Editing an antibody Fv against a Streptomyces SGNH domain-containing protein

The target, an SGNH domain-containing protein from Streptomyces: MNAGLGGCGILLPVGKETPEACRKWPTRWPSYLQKYKPDAILLTVGFWDVTPQRLAGDKEAHDLTSPAHETAFRDRLNQAISLLTERNTPLYLMTSQQAGHPKYRSSALVMNRVLREASAKHPGVRLLDLRGQLCNDDGCPQVLAGTQVYDPTEHPTKPARARLANWALNAMFTKDGA

The starting Fv, heavy and light variable domains: VH: QVQLQESGPGLVKPSETLSLTCTVSGFSISNYDNHWVRQAPGKGLEWLGVIFSSGSTYYNTPFTSRLTISVDTSKNQFSLKLSSVTAADTAVYYCARTYYNKLGHWGQGTLVTVSS VL: EIVLTQSPDFQSVTPKEKVTITCRASQSVFPFLHWYQQKPDQSPKLLIKHATKLESGIPSRFSGSGSGTDFTLTINSLEAEDAATYYCQQNFNYPFTFGQGTKLEIK

This is the structural model for those sequences.
């Protein structure tokens, strides 16, 4: 079941730069967990959290390269993990591919570091390295293993999404789940 | 097993600085967020502040000018300093650690009396 | 700052009765509302996390409910050892805040 909204992160911004619907996960996720009682959860933190946003008390927007915003992200991630693992359900954290994008690289590297720290500290939480699946030593190719990865709007194509979904399911349900 | 223990003087004179140390065992202090909470005699719990695993701090609004929370990772300790104390600062002081952002592990508390 | 208001401040209760304590938040904090028990001369002890989830080792006579701004702690059949002060606490935003407390005594 996909309970996400396109691009939504877990930060709770106050500005109009991001959709208001993205701020409702604290209410929506408990309802979905009760209704669906999942056997495993994959958390993908969306695009908006690597972009400049305003949080409560900010005069201007900042991305995760700001120490205050890194701390806020870590705090919200801990809250999300606590909520999602309450019933001892396996939780997988997916790294952001945005670390391969020059515009968002610095912010996305901070996000991915915080995600790795969280998986190391929390039993039952594992990391899925999406960037490692989409990129190699030479960069992040448009075609990988014979599949067109991105459409003209830089979103994964339907075939690419299918391969990523299969990869994620295999990683979640094998001993190698990395 | 996780343990937290407060230590410091039980009596502090008005206008001086209250200084307490929390010694922890069973975990590395640099891996968790660590908090101070106090309770005046016969009163409720009052959250004072936190030192995050990053080293950053957040203090409750009434204490922003008087409170300092710091960490000594080599001794696995974190500490509280509250300057310019008055009788209103007489309380039992607790150190606490979060687990998944909840205050699940507490010290036994230490009474600090502010009196001439 | 998020203010938590408990009701009642004090309640004297006969053993085996059902006890209800409420906590109202000045803004929505669900699900990040927790309940603590504090016995005389002891540190607080976590009872209920995320409004409704019983902490490990806590007797099943305790339960929590609520959403949005209104939360309830229930003790379905009071035992003598439940005489204590109960606090709600939110960790939705900093600063963390506690309710003012509800003291339960045995008649």
């Amino acid at each position: 079941m996909n309970a996400g909204l396109g691009g939504c992160g877990i930060l709770l911004p106050v500005g109009k730069e991001t959709p208001e619907a993205c701020r409702k996960w604290p209410t929506r996720w408990p309802s979905y967990l009760q209704k669906y009682k999942p056997d495993a959860i994959l958390l993908t933190v969306g695009f908006w959290d690597v972009t400049p946003q305003r949080l409560a008390g900010d005069k201007e927007a900042h991305d995760l390269t700001s120490p205050a915003h890194e701390t806020a992200f870590r705090d919200r991630l801990n809250q999300a993990i606590s909520l999602l693992t309450e019933r001892n359900t396996p939780l997988y954290l997916m790294t952001s591919q945005q670390a391969g994008h020059p515009k968002y690289r610095s912010s996305a590297l901070v996000m991915n570091r915080v995600l790795r720290e969280a998986s190391a500290k929390h039993p039952g939480v594992r990391l899925l390295d999406l960037r490692g699946q989409l990129c190699n030593d030479d960069g992040c190719p448009q075609v990988l293993a014979g599949t067109q990865v991105y459409d003209p709007t830089e979103h994964p194509t339907k075939p690419a999404r299918a391969r990523l979904a299969n990869w994620a399911l295999n990683a979640m349900f094998t001993k190698d789940g990395a | 097993q996780v343990q937290l223990q407060e230590s410091g003087p039980g009596l502090v004179k008005p206008s001086e600085t209250l200084s307490l140390t929390c010694t922890v065992s069973g975990f590395s202090i640099s891996n968790y967020d660590n908090h101070w909470v106090r309770q005046a005699p016969g009163k409720g719990l009052e959250w004072l502040g936190v030192i995050f695993s990053s080293g950053s701090t957040y203090y409750n609004t009434p204490f922003t000018s008087r409170l300092t929370i710091s960490v000594d990772t080599s001794k696995n300790q974190f500490s509280l300093k509250l300057s310019s104390v008055t009788a209103a600062d007489t309380a039992v002081y607790y150190c606490a650690r979060t687990y998944y952002n909840k205050l699940g592990h507490w010290g036994q508390g230490t009474l600090v009396t502010v009196s001439s | 700052e998020i203010v938590l208001t408990q009701s009642p401040d004090f309640q004297s209760v006969t053993p085996k009765e059902k006890v209800t304590i409420t906590c109202r938040a000045s803004q929505s904090v669900f699900p990040f509302l927790h309940w603590y028990q504090q016995k005389p001369d002891q540190s607080p002890k976590l009872l209920i996390k995320h409004a409704t989830k019983l902490e490990s080792g806590i007797p099943s006579r305790f339960s929590g409910s609520g959403s949005g701004t209104d939360f309830t702690l229930t003790i379905n059949s009071l035992e003598a050892e439940d005489a204590a002060t109960y606090y709600c606490q939110q960790n939705f935003n900093y600063p963390f805040t506690f309710g003012q407390g509800t003291k339960l005594e045995i008649k």

Residues are numbered sequentially along each chain, and binder residues are marked heavy or light. All structures and outcomes here were computed, not measured, and real binding may differ.

The site centred on a target helix running from T71 to E86, beside a mostly nonpolar patch of L12, W25, P26 and P30. Light F30, P31, F32 and F92 covered the patch. Along the helix, heavy F52 lay against target T71, heavy Y100, N101 and K102 met the stretch from D75 to S82, and light H50 and K53 reached E86. Light N91, F92 and N93 supplied hydrogen bonds to target R76 and Q79. Each mutant was built on the running best and compared with it.

1. The predicted outcome of light P31I/K53R for engagement of the target was a loss. Light P31 had nestled among target P26, P30 and L83, while light K53 lay against E86. Isoleucine gives up proline's compact ring and backbone restraint, and arginine enlarges the charged group. Either might have hurt, but the mutant could not be placed reliably, and the starting design was kept.

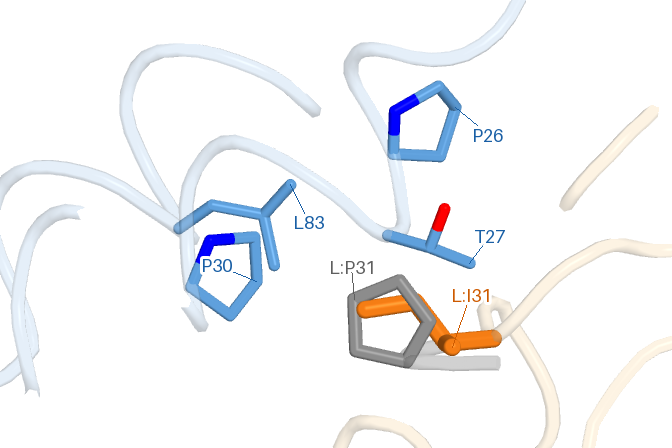
Light P31I beside target P26, T27, P30 and L83, with the old side chain gray, the new one orange and target residues blue. Throughout, dashed lines are the polar contacts of just the one model drawn; the text goes by what most predictions agree on, which may be fewer bonds.

2. Modelled affinity after light F30L/Y94W stood below that of the running best. Light F30 had rested on target P30, and light Y94 only grazed D75. Aromatic rings stack well on proline, so leucine may have been a poorer partner, or tryptophan may have been too bulky. With no dependable pose, I could not separate the two.

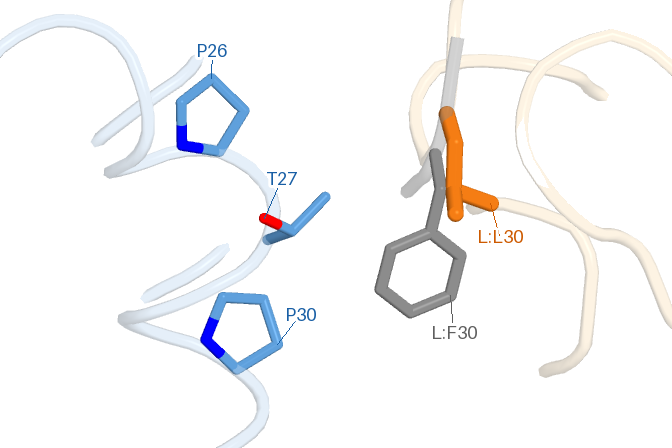
Light F30L with target P26, T27 and P30.

3. Relative to the running best, light F30I seemed in the prediction to disfavor complex formation. The new contacts were uncertain, but this time the loss belonged to a single edit. Isoleucine is thoroughly hydrophobic, which suggested that the flat ring mattered beside the target's prolines.

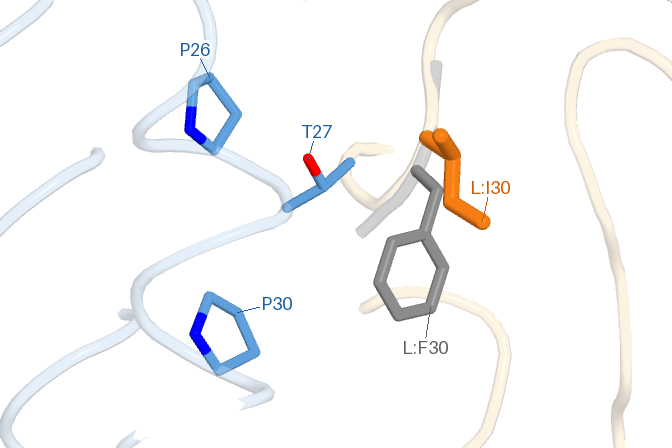
Light F30I with target P26, T27 and P30.

4. For heavy S54F/Y100R, the computed outcome was a loss of engagement. Heavy S54 had only brushed target T71 and R74, whereas heavy Y100 lay against I81, S82 and H122, with a backbone hydrogen bond to S82. I suspected that a flexible cation replaced that ring poorly, though the complex was ill defined and the added phenylalanine could also have been responsible.

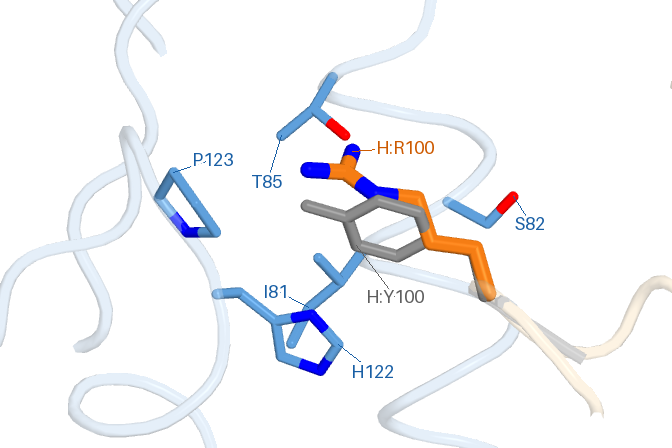
Heavy Y100R, laid onto the earlier design's pose, with target I81, S82, T85, H122 and P123.

5. Expected affinity after heavy I29N fell below that of the running best. Heavy I29 had no persistent contact with the target and the mutant had no trustworthy pose, so contacts did not explain this. The position commonly points into the antibody core, where a polar amide might unsettle the first heavy-chain loop.

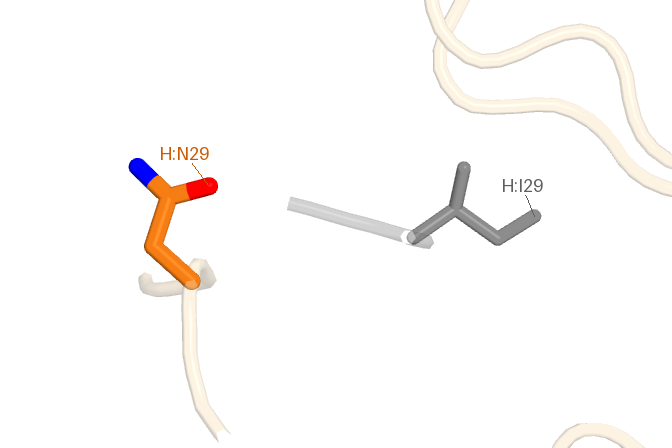
Heavy I29N, laid onto the earlier design's pose, with no target residue near enough to draw.

6. Heavy S53E/light F92Q was predicted to disfavor complex formation relative to the running best. Heavy S53 had skimmed target R74 and K121. Light F92 had leaned on target L12 and P26 while its backbone bonded to R76. Glutamine could keep a backbone bond but would cover a nonpolar surface poorly, perhaps outweighing any attraction between the glutamate and the basic residues. No reliable pose emerged to check this.

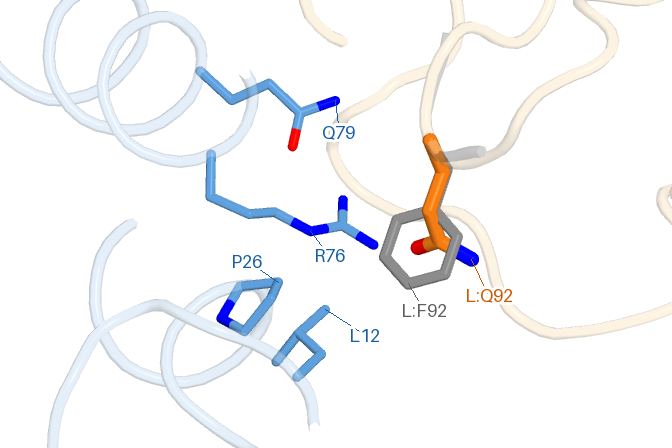
Light F92Q, laid onto the earlier design's pose, with target L12, P26, R76 and Q79.

7. The modelled result of heavy S54E was poorer engagement. The serine had sat at the rim near target T71 and R74, where an acid might plausibly pair with the arginine. The glutamate could not be located with confidence; possibly this loop position suited a small side chain, which would also fit the earlier phenylalanine mutant.

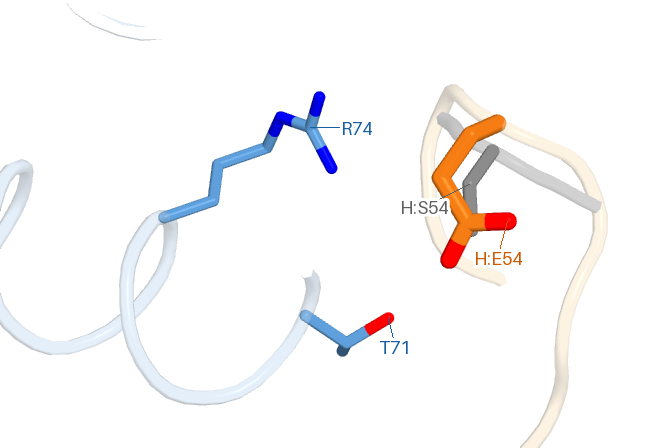
Heavy S54E, laid onto the earlier design's pose, with target T71 and R74.

8. Predicted affinity after light F32M came in under that of the running best, still the starting design. The ring had bridged target W25 and P26 in the patch and Q79 on the helix. Methionine's placement was unresolved, but a flexible chain probably filled that junction less well than a rigid aromatic face.

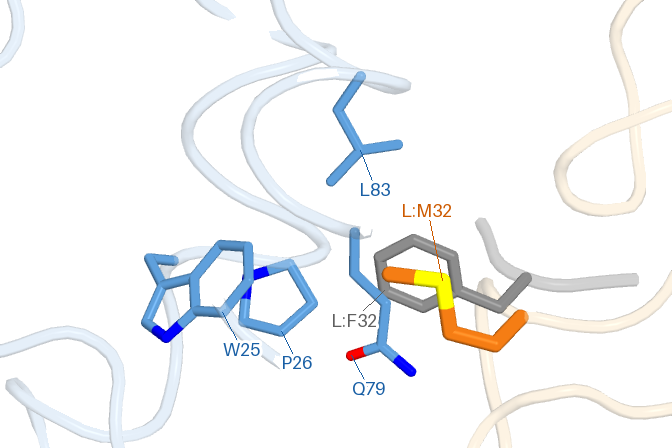
Light F32M with target W25, P26, Q79 and L83.

9. Relative to the running best, heavy F52Y appeared in the model to favor complex formation. The ring stayed against target T71 and now also met D75, forming a hydrogen bond with it. The added hydroxyl, a good donor to a carboxylate, was the likely reason. Light F30 lost its contact with target P30, yet the mutant became the running best.

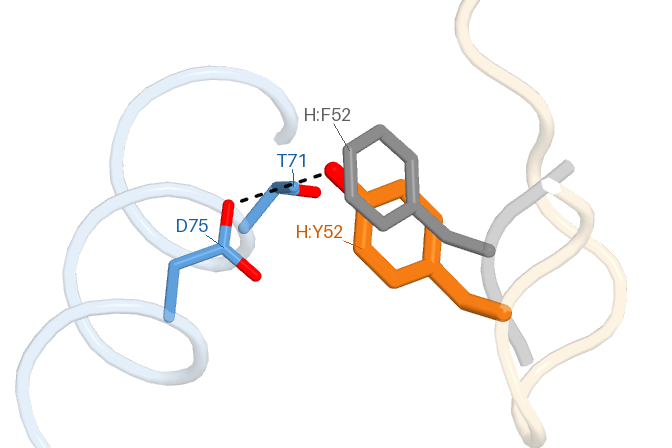
Heavy F52Y with target T71 and D75.

10. The computed outcome of heavy Y58L/light K53I for engagement was an improvement. Neither residue at heavy 58 touched the target consistently. Light K53 had lain against target E86 but also near the like-charged R87; isoleucine kept the E86 contact without the charge. Relief of that repulsion was my reading, although neither edit was tested alone. Both were carried forward.

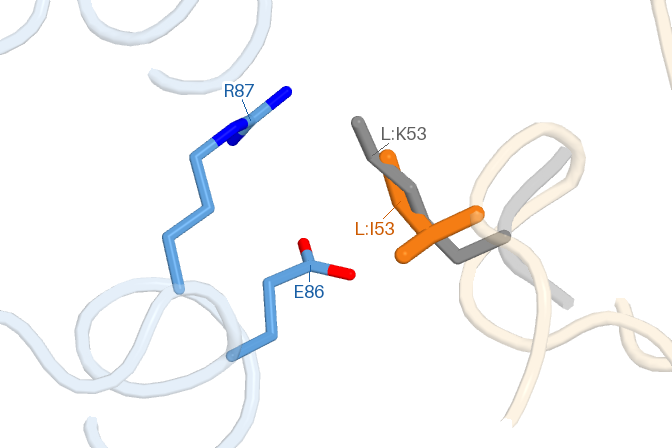
Light K53I with target E86 and R87.

11. Expected affinity after light I53Y/F96W stood above that of the running best. Light Y53 still lay on target E86 and added a hydrogen bond to R87, as a neutral, polar ring can. Light 96 made no lasting target contact before or after. Elsewhere, heavy Y100 gained contact with target T85 and a hydrogen bond to the G124 backbone, and heavy K102 formed a salt bridge with E86. The tyrosine offered the direct explanation, but the tryptophan might have shifted the neighbouring heavy loop. Both edits were kept.

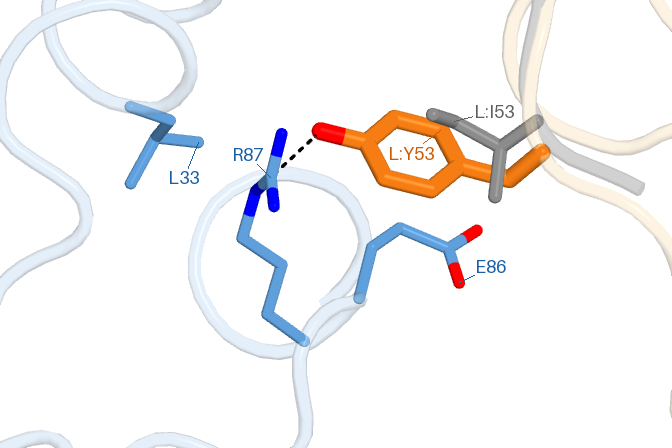
Light I53Y with target L33, E86 and R87.

12. Heavy Y52F/light F30R was predicted to disfavor complex formation strongly, and was dropped. It removed the hydroxyl that had bonded to target D75 and put a charge where a ring had lain on T27 and P30. No credible pose remained. Earlier single edits suggested that both changes were costly, though their shares were unknown.

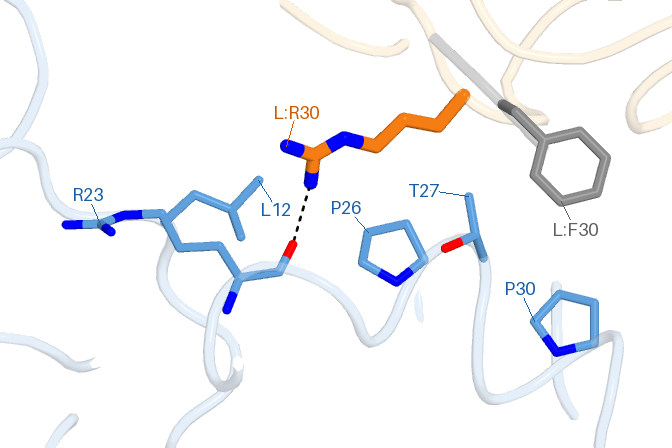
Light F30R with target L12, R23, P26, T27 and P30.

13. For light Y94S, the modelled outcome was improved engagement, and the edit was retained. The tyrosine had by now been pressing on target D75, which serine scarcely reached. Heavy D33 gained a hydrogen bond to target N78 and a salt bridge with K121, while heavy S53 lost its hydrogen bond to K121 and heavy Y100 and K102 lost theirs to S82. Removing bulk may have let the heavy chain settle differently along the helix.

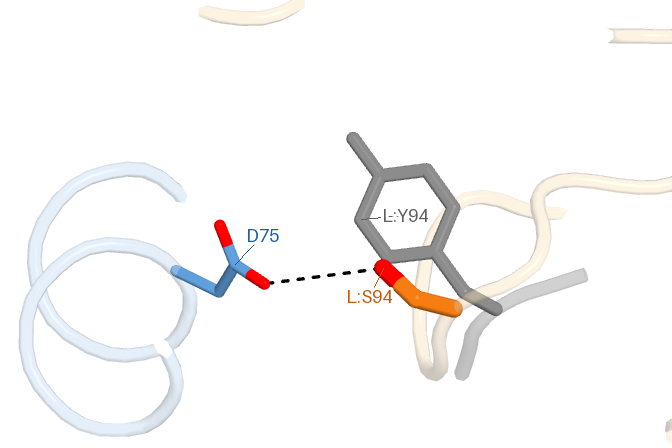
Light Y94S with target D75.

14. Computed affinity after heavy N101T stood far below that of the running best. Threonine kept the asparagine's contact with target N78 and even added a hydrogen bond to S82, while light H50 gained contact with E86. However, heavy D33 lost its hydrogen bond to target N78 and its packing against K121, and heavy Y52 came away from T71. The branched side chain may have gained a local bond at the expense of the wider fit.

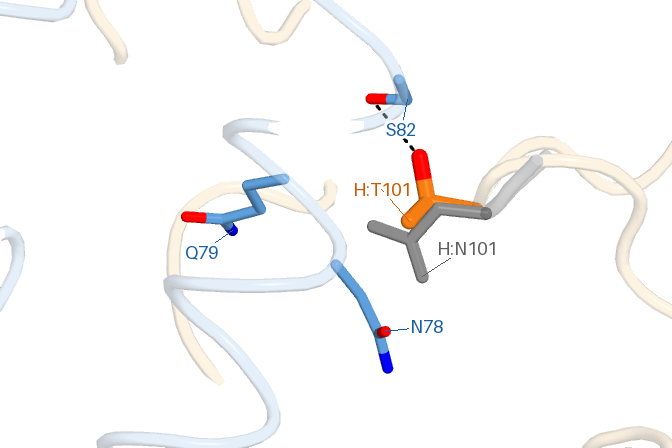
Heavy N101T with target N78, Q79 and S82.

The best design overall was mutant 13, carrying heavy F52Y/Y58L and light K53Y/Y94S/F96W. It was predicted to be far better than the start, with a confidently modelled interface.

Its sequence: VH: QVQLQESGPGLVKPSETLSLTCTVSGFSISNYDNHWVRQAPGKGLEWLGVIYSSGSTLYNTPFTSRLTISVDTSKNQFSLKLSSVTAADTAVYYCARTYYNKLGHWGQGTLVTVSS VL: EIVLTQSPDFQSVTPKEKVTITCRASQSVFPFLHWYQQKPDQSPKLLIKHATYLESGIPSRFSGSGSGTDFTLTINSLEAEDAATYYCQQNFNSPWTFGQGTKLEIK

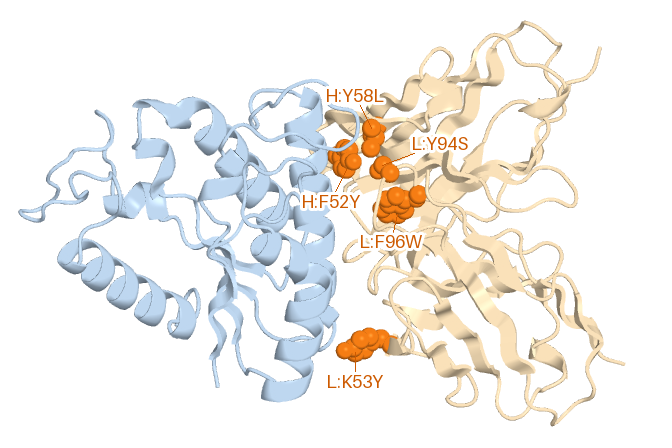
The whole final complex, with the target pale blue, the binder pale orange and side chains that differ from the start as orange spheres.

The predictions favored aromatic cover for the target's nonpolar patch: phenylalanines at light 30, 32 and 92, with proline retained at light 31. Along the helix they favored rings that could both pack and hydrogen bond, namely heavy Y52 at target T71 and D75, light Y53 at E86 and R87, and heavy Y100 between I81 and the loop from H122 to G124. In the final model, heavy D33 paired with target K121, heavy K102 and light K49 paired with E86, and light H50, N91 and N93 held further hydrogen bonds to the helix. Small serines were preferred at light 94 and heavy 54, as was asparagine at heavy 101. The predictions argued against aliphatic replacements for the rings at light 30 and 32, a polar residue at heavy 29 and especially threonine at heavy 101. Less certainly, since the evidence came from paired edits, they disfavored positive charge at light 30, light 53 and heavy 100.